Biochemist: The target is Altered inheritance rate of mitochondria protein 29, from Saccharomycetales, possibly just one domain of it.

Target sequence: MSNQTAFDFNQEEPLTSSSTPLTSCTITVRVIKSFPYRNVKNIIFHDYDLMTKSPQDLFEDSMKYININGSFRPFRNVKYDTLKVYTHAHGSKTVNLVINFEHDDDPKWLLDINESDKKLSDYFIENETEISLYKLDDYITYKANPEEKW

Starting binder, a 78-residue minibinder: SMLEALQAYLPDYLEAVRNIAKNNASEKDAEKVFRDYAREAFKFAEKNKDKKFTDAEIDKMFMQVMEQTLAKFKAEKQ

Structure prediction before any mutation:
């Protein structure tokens, strides 16, 4: 049987030259106050340990940030209850895409904000992942009739 | 105060206006229209200094300003 090591001509370096450790990721939480008006504001967590943080931890950290950071005052009058992966990289370029309508029933994309035993690394989450935080009832309403306000 | 609350809300609503406008209208023109309509809300707030508005009421005022802004640009596109 021939040795195939001589044919390992993967001369491309990976597009990302290093794997950022899962213990020190940058992740973005997209706080969605309003789907039709696109009132969206980002929280960026640096040095986030995906191996120790759970969905419950992420929800609590996000709510703490919203309640403490003065610039988030306009975002405090929504009962956020849902975390869902938006994209690993920059998402779709559509004018209306404020959230990913797919994967609502995929347990790797939809996080349970009460889950404290599973870790974020158990989900479809890695460095530079964007995750949407929203009120489920508002999402259901918008998905059923995604109005363009322009 | 009501004025403080309006000032806290204005930057985020301006960002929303810019995001909506970038593919349909000039961002500059949409911001100008929104600021003009929001100025009337500030005048109303000064007239009612003794009335305390909740954050939900302030949000509703700005959503109405958004609707006015959108309606103006829909009319201009026709």
């Amino acid at each position: 049987m021939s040795n195939q090591t001589a044919f390992d001509f993967n001369q491309e370096e990976p597009l990302t030259s290093s794997s950022t450790p899962l213990t020190s990721c940058t992740i973005t939480v997209r706080v969605i106050k309003s789907f039709p008006y696109r009132n969206v504001k980002n929280i960026i967590f640096h040095d986030y340990d995906l191996m120790t943080k759970s969905p419950q931890d992420l929800f609590e950290d996000s709510m703490k940030y919203i309640n403490i950071n003065g610039s988030f005052r306009p975002f405090r009058n929504v009962k956020y209850d849902t975390l869902k992966v938006y994209t690993h990289a920059h998402g779709s370029k559509t004018v209306n895409l404020v959230i990913n309508f797919e994967h609502d029933d995929d347990p790797k994309w939809l996080l349970d904000i009460n889950e404290s035993d599973k870790k974020l690394s158990d989900y479809f989450i890695e460095n530079e992942t964007e995750i949407s935080l929203y009120k489920l009832d508002d999402y259901i309403t918008y998905k059923a009739n995604p109005e363009e306000k322009w | 105060s009501m004025l403080e609350a309006l000032q806290a809300y204005l930057p985020d609503y301006l960002e929303a206006v810019r995001n909506i406008a970038k593919n349909n209208a000039s961002e500059k023109d949409a911001e100008k229209v929104f600021r003009d309509y929001a100025r009337e809300a500030f005048k109303f707030a000064e007239k009612n200094k003794d009335k305390k508005f909740t954050d939900a009421e302030i949000d509703k005022m700005f959503m109405q300003v958004m609707e006015q802004t959108l309606a103006k640009f829909k009319a201009e596109k026709q």

How does it sit?

Structural biologist: The structures and every change in binding are computed predictions, unconfirmed by measurement. On binder helix 1, Tyr9 rests on target Pro74, Asp12 pairs with target Lys41, and Ile20 lies against target Tyr37, Arg38 and Trp150. On helix 3, Asp55 and Asp59 form salt bridges with target Arg73 and Lys33. Binder Met63, Met66 and Glu67 meet target Tyr37, while binder Asn24, Leu70 and Phe73 meet target Trp150.

Biochemist: Should I20V with D55F be considered a gain-of-binding variant?

Structural biologist: No, it is predicted to lose binding, and has no reliable pose. Valine shortens the side chain touching target Tyr37, Arg38 and Trp150, while phenylalanine removes the charge facing target Arg73. Either could be responsible.

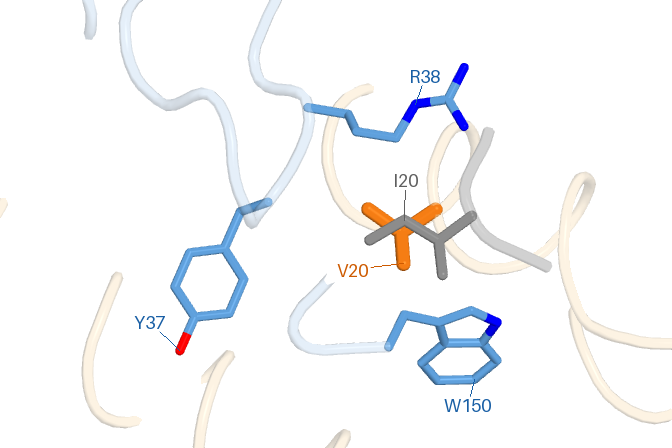
I20V beside target Tyr37, Arg38 and Trp150, with the old side chain gray, the new one orange and target residues blue. In every panel, a dashed line is a polar contact in that particular model; the text follows the consensus of the predictions, so the two can differ.

Biochemist: What would you expect from Y9L?

Structural biologist: Expect much weaker binding. Binder Tyr9 lies against target Pro74, and with leucine the complex cannot be placed confidently. Leucine is hydrophobic too, so hydrophobicity alone seems insufficient here.

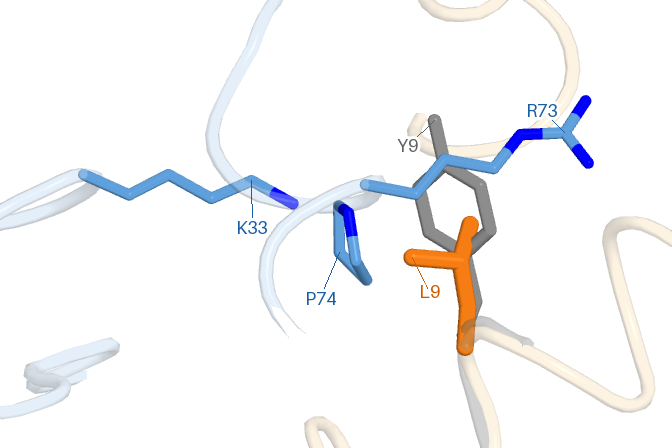
Y9L overlaid on the earlier pose, with target Lys33, Arg73 and Pro74.

Biochemist: Is complex formation favoured or disfavoured by A5E with E67R?

Structural biologist: Strongly disfavoured in the prediction, with no dependable pose. Binder Ala5, in a loop, only grazes target Arg73, but Glu67 both hydrogen-bonds to target Tyr37 and lies against it. Reversing that charge may be costly, though the two swaps aren't separated.

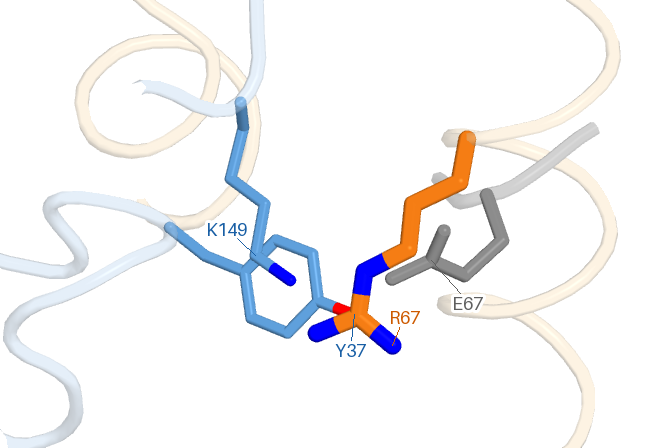
E67R overlaid on the earlier pose, with target Tyr37 and Lys149.

Biochemist: Does N24W gain binding?

Structural biologist: No, predicted binding is about neutral. Binder Asn24 rests against target Trp150, whereas the new tryptophan hydrogen-bonds to that residue's backbone. Binder Phe73 loses its own contact with target Trp150, so gain and loss may cancel.

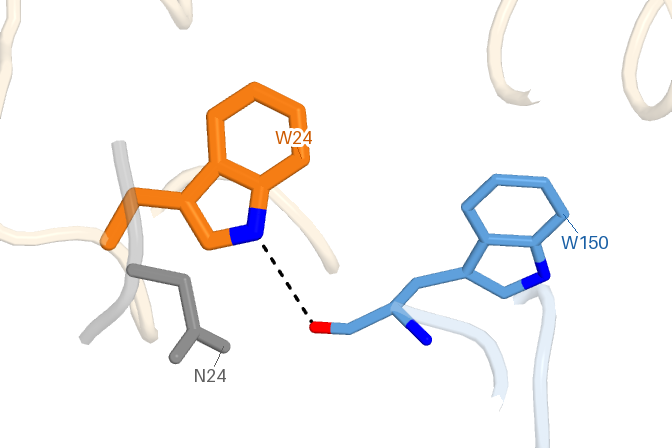
N24W at target Trp150, with the old binder overlaid on the new pose.

Biochemist: What would you expect if A8E were applied?

Structural biologist: Weaker binding, likely. Binder Ala8, on helix 1, just brushes target Arg73 and Pro74. A glutamate might seem a natural partner for the arginine, but no trustworthy pose emerges, and the contacts don't explain why.

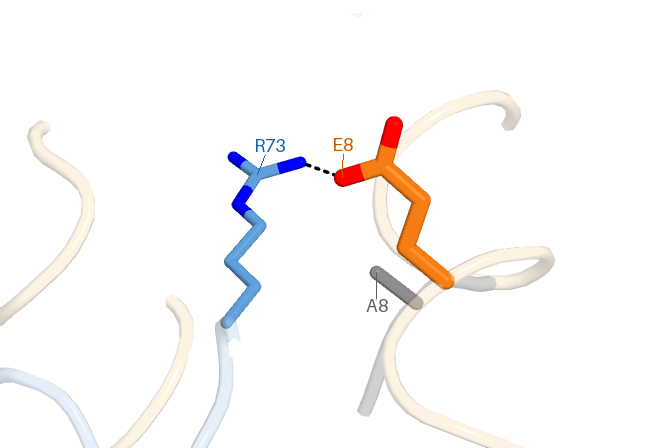
A8E near target Arg73.

Biochemist: Is the complex favoured or disfavoured by D59E?

Structural biologist: Disfavoured, by prediction, and the pose becomes uncertain. Binder Asp59 forms a salt bridge with target Lys33. Glutamate keeps the charge but adds a methylene, which suggests that the reach of this side chain matters.

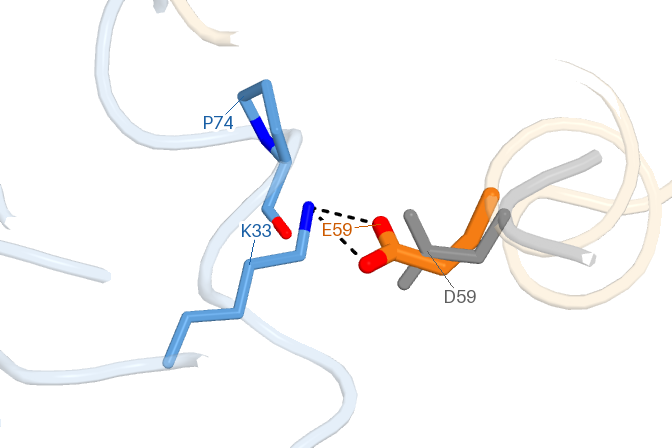
D59E with target Lys33 and Pro74.

Biochemist: Should E67P count as a gain of binding?

Structural biologist: No, a large loss is predicted, without a settled pose. Proline removes the glutamate that hydrogen-bonds to and leans on target Tyr37. It also cannot donate a backbone hydrogen bond, so it may distort binder helix 3.

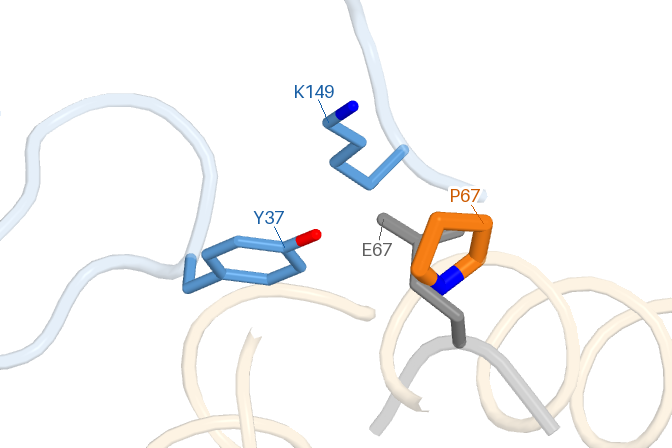
E67P overlaid on the earlier pose, with target Tyr37 and Lys149.

Biochemist: What would you expect from A8F?

Structural biologist: Expect roughly unchanged binding. Where alanine hardly reaches the target, phenylalanine lies against target Gly70 and Arg73. There seems to be room for a ring, but the added contact brings no clear benefit.

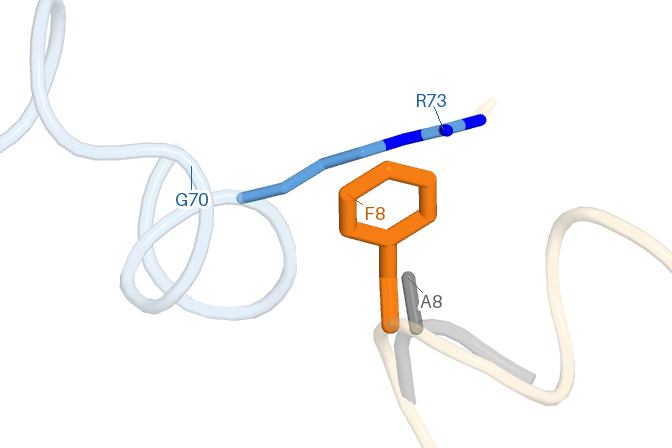
A8F with target Gly70 and Arg73.

Biochemist: Is formation favoured or disfavoured by D12Y with M61Q?

Structural biologist: Favoured, the prediction says, and this becomes the running best, carrying both swaps forward. Binder Asp12 touches target Phe75 and forms a salt bridge with target Lys41. Tyrosine gives up that bridge, spreads across target Lys33, Pro74 and Phe75, and hydrogen-bonds to target Asn39. Binder Tyr9 gains hydrogen bonds to target Asn77 and the Arg73 backbone, and binder Asp59 also bonds to target Asn77. At target Tyr37, binder Met63 loses its packing and Glu67 its hydrogen bond.

Binder position 61, on helix 3, has no steady target contact before or after. The ring is therefore the likelier cause, though no variant isolates it.

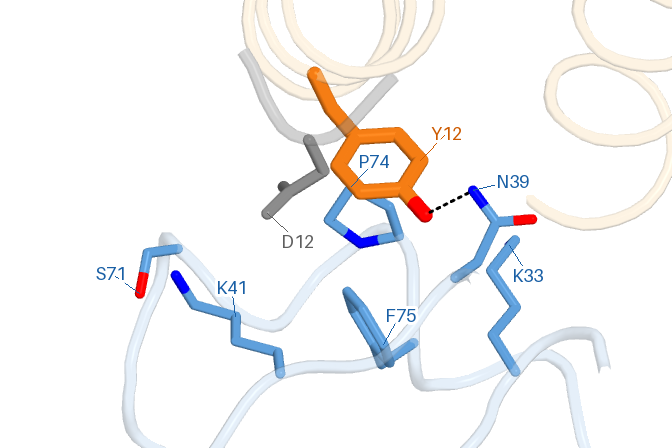
D12Y among target Lys33, Asn39, Lys41, Ser71, Pro74 and Phe75.

Biochemist: Is L70Q with F73Y a gain-of-binding variant on that new background?

Structural biologist: No, it is predicted to lose heavily, and no pose is convincing. On helix 3, binder Leu70 contacts target Tyr37 and Trp150, and binder Phe73 contacts that same tryptophan. Both swaps add polarity, which probably suits these aromatic partners poorly.

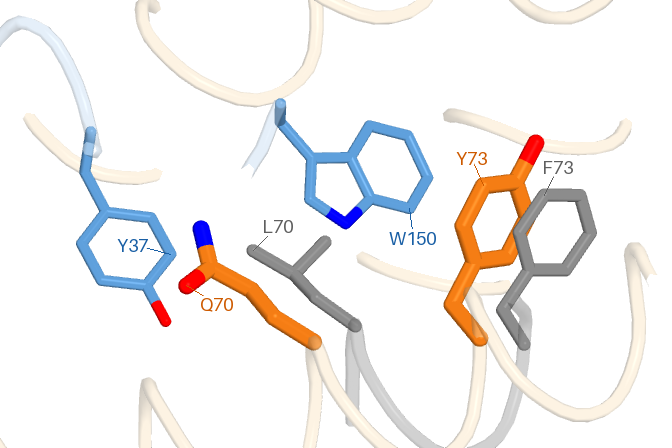
L70Q and F73Y overlaid on the earlier pose, with target Tyr37 and Trp150.

Biochemist: What would you expect from A5E with K74Q?

Structural biologist: Weaker binding, likely. Binder Glu5 turns a glancing contact with target Arg73 into a salt bridge. Binder Lys74, on helix 3, only skims target Glu148 and Lys149, while glutamine settles against target Trp150. However, binder Tyr9 loses its bond to the target Arg73 backbone. These contacts don't clearly account for the decline.

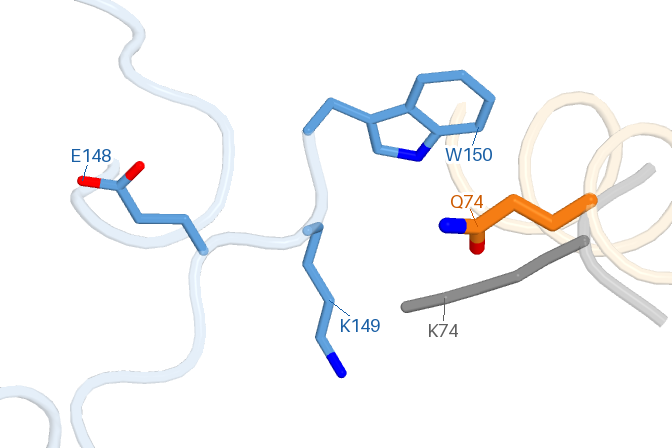
K74Q with target Glu148, Lys149 and Trp150.

Biochemist: Is the complex favoured or disfavoured by F44L?

Structural biologist: Strongly disfavoured in the model, with no reliable pose. Binder Phe44, on helix 2, has no steady contact with the target, so the interface offers no explanation. The ring may support the binder's own fold.

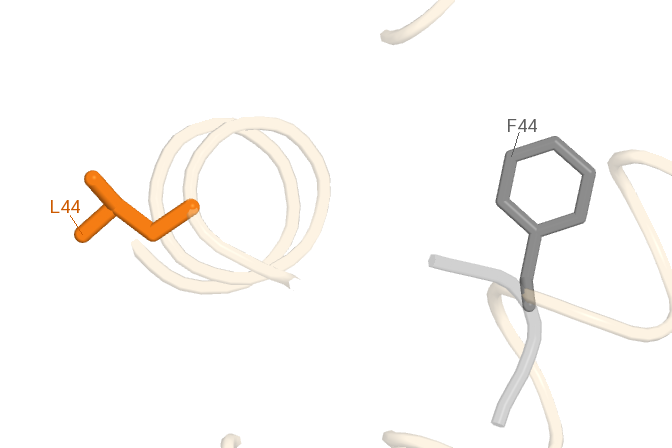
F44L overlaid on the earlier pose, with no target residue close enough to draw.

Biochemist: Does A5V with D59N gain binding?

Structural biologist: No, predicted binding falls sharply and the pose is unresolved. Binder Ala5 hardly meets target Arg73, whereas binder Asp59 pairs with target Lys33 and hydrogen-bonds to target Asn77. Asparagine keeps the size but drops the charge. Together with D59E, this suggests a need for a short acid, although valine could share the blame.

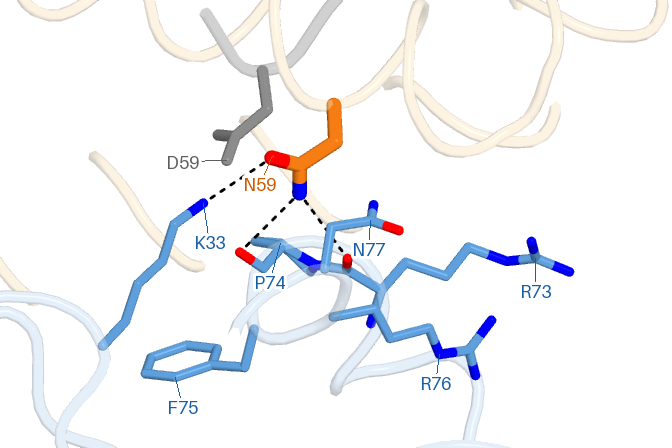
D59N with target Lys33, Arg73, Pro74, Phe75, Arg76 and Asn77.

Biochemist: What would you expect from E4Y?

Structural biologist: Expect about the same binding, so the running best stays. Binder Glu4, in a loop, only brushes target Arg73, while tyrosine lies against it and hydrogen-bonds to it. Binder Ala56 gains contact with target Asn77, but binder Tyr9 loses its bond to the target Arg73 backbone. It looks like an even trade.

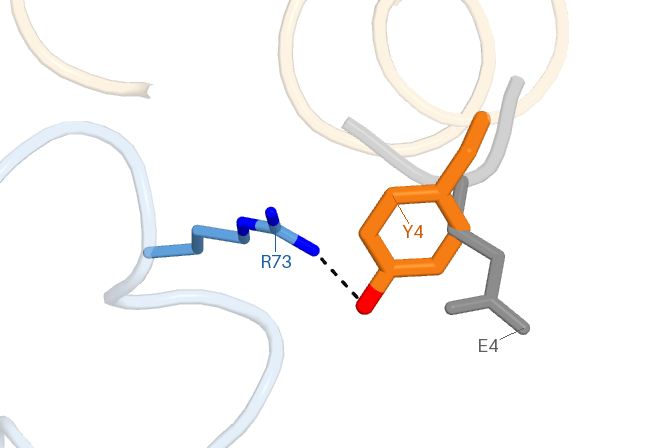
E4Y beside target Arg73.

Biochemist: Is formation favoured or disfavoured by M63L with E67K?

Structural biologist: Heavily disfavoured, by prediction, with no secure pose. Binder Met63 by now only skims target Lys33, Ser34, Tyr37 and Asn39, while binder Glu67 still rests on target Tyr37. As with E67R, a positive charge may be unwelcome near so many basic target residues, but both reversals come with a second swap.

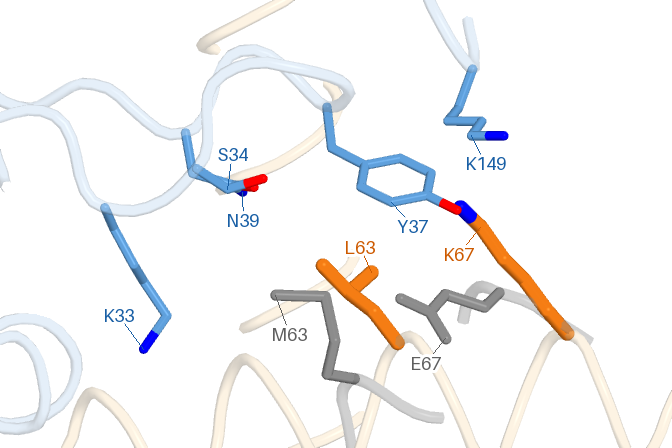
M63L and E67K overlaid on the earlier pose, with target Lys33, Ser34, Tyr37, Asn39 and Lys149.

Biochemist: Should Y9Q be considered a gain-of-binding variant?

Structural biologist: Yes, a large gain is predicted, making it the running best. Binder Tyr9 lies against target Arg73 and Pro74, and hydrogen-bonds to target Asn77 and the Arg73 backbone. Glutamine only grazes that arginine, but the pose shifts. Binder Tyr12 leaves target Asn39 and Phe75 and gains contact with target Gly70, Ser71 and Arg73, while binder Ala8 loses contact with target Arg73.

Removing one ring may let the other sit better. Leucine also removed that ring and was predicted to do badly, but it is nonpolar and was tried before binder Tyr12 was present, so either difference could matter.

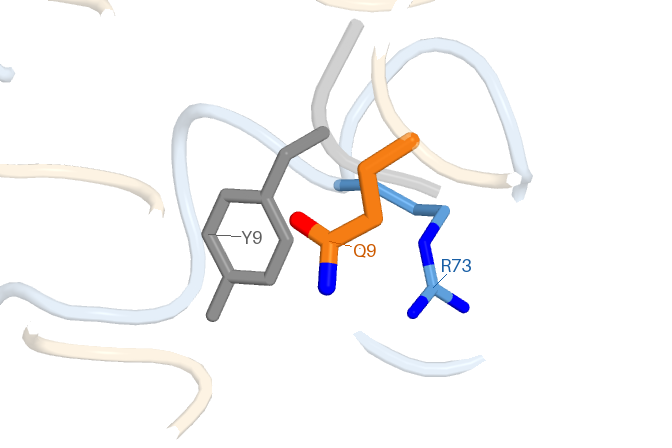
Y9Q near target Arg73, with the old binder overlaid on the new pose.

Biochemist: What would you expect from I20K with A21Q?

Structural biologist: Much weaker binding, likely, and no dependable pose. In the shifted arrangement, binder Ile20 contacts target Asn39 and Trp150, and binder Ala21 also touches that tryptophan. Long, polar replacements probably spoil a close nonpolar fit, though their effects can't be told apart.

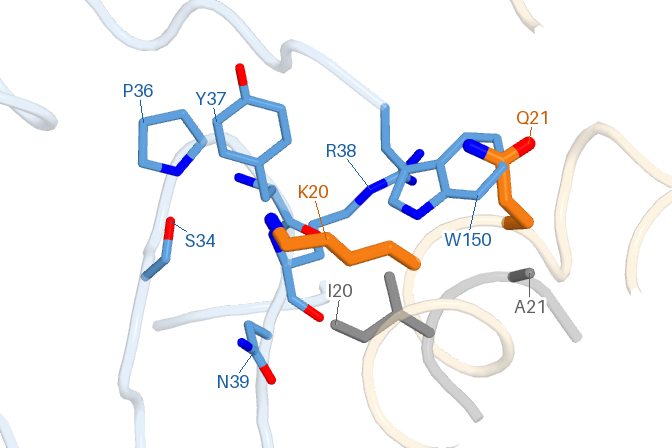
I20K and A21Q overlaid on the earlier pose, with target Ser34, Pro36, Tyr37, Arg38, Asn39 and Trp150.

Biochemist: Is the complex favoured or disfavoured by Y13M with N24G?

Structural biologist: Strongly disfavoured in the prediction, and the placement is uncertain. Binder Tyr13 rests on target Pro74, while binder Asn24 hydrogen-bonds to target Arg38 and lies against it and Trp150. Methionine removes the ring, and glycine removes a whole side chain and may loosen helix 1. Either could do the damage.

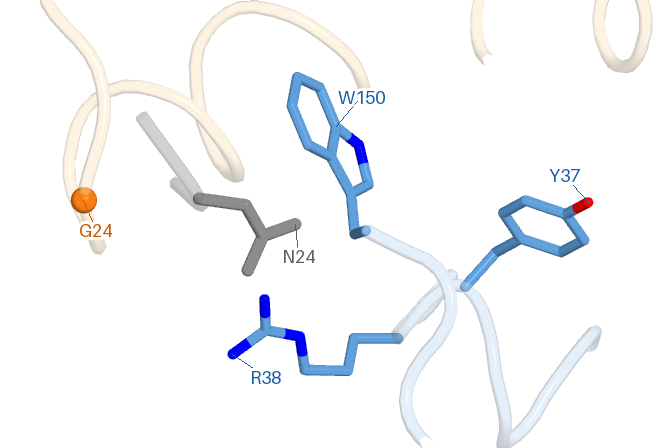
N24G overlaid on the earlier pose, with target Tyr37, Arg38 and Trp150.

Biochemist: Does A16N gain binding?

Structural biologist: Yes, it is predicted to, and it becomes the running best. Binder Ala16 touches target Pro74. Asparagine keeps that contact and adds a hydrogen bond to target Asn39, apparently because its short amide reaches a polar partner without crowding the proline. Binder Glu15 also gains a salt bridge with target Lys41, and binder Asn24 gains hydrogen bonds to the target Tyr37 backbone and, through its own backbone, to target Trp150.

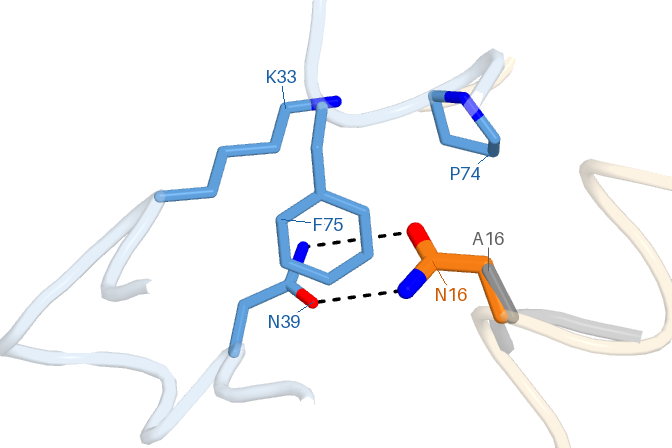
A16N with target Lys33, Asn39, Pro74 and Phe75.

Biochemist: Which design is best overall?

Structural biologist: The one carrying Y9Q, D12Y, A16N and M61Q. It is predicted to bind far better than the start, with a confidently modelled interface.

Final binder: SMLEALQAQLPYYLENVRNIAKNNASEKDAEKVFRDYAREAFKFAEKNKDKKFTDAEIDKQFMQVMEQTLAKFKAEKQ

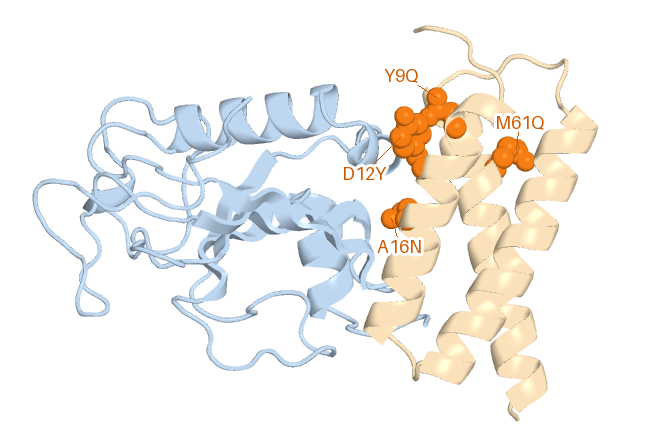
The final complex, with the target pale blue, the binder pale orange and side chains that differ from the start as orange spheres.

Biochemist: So what does this target want from a binder?

Structural biologist: On binder helix 1, the predictions favor an aromatic ring at 12 against target Gly70, Ser71, Arg73 and Pro74, with Tyr13 also on that proline. Alongside that ring they favor glutamine at 9, which ends up hydrogen-bonded to target Arg73, and asparagine at 16 for target Asn39. Around target Tyr37 and Trp150, they favor keeping the binder's nonpolar Ile20, Ala21 and Leu70, with Asn24 supplying hydrogen bonds, although much of that evidence comes from paired swaps. They also favor a short acid at binder position 59 for target Lys33, and retaining binder Glu67 against target Tyr37.

They argue against proline or, less certainly, a positive charge at binder position 67, against glutamate at 8, against polar swaps in the nonpolar patch facing target Trp150, and against shrinking binder Phe44, even though it makes no steady target contact. Extra rings at binder positions 4, 8 and 24 make new contacts without a clear predicted gain.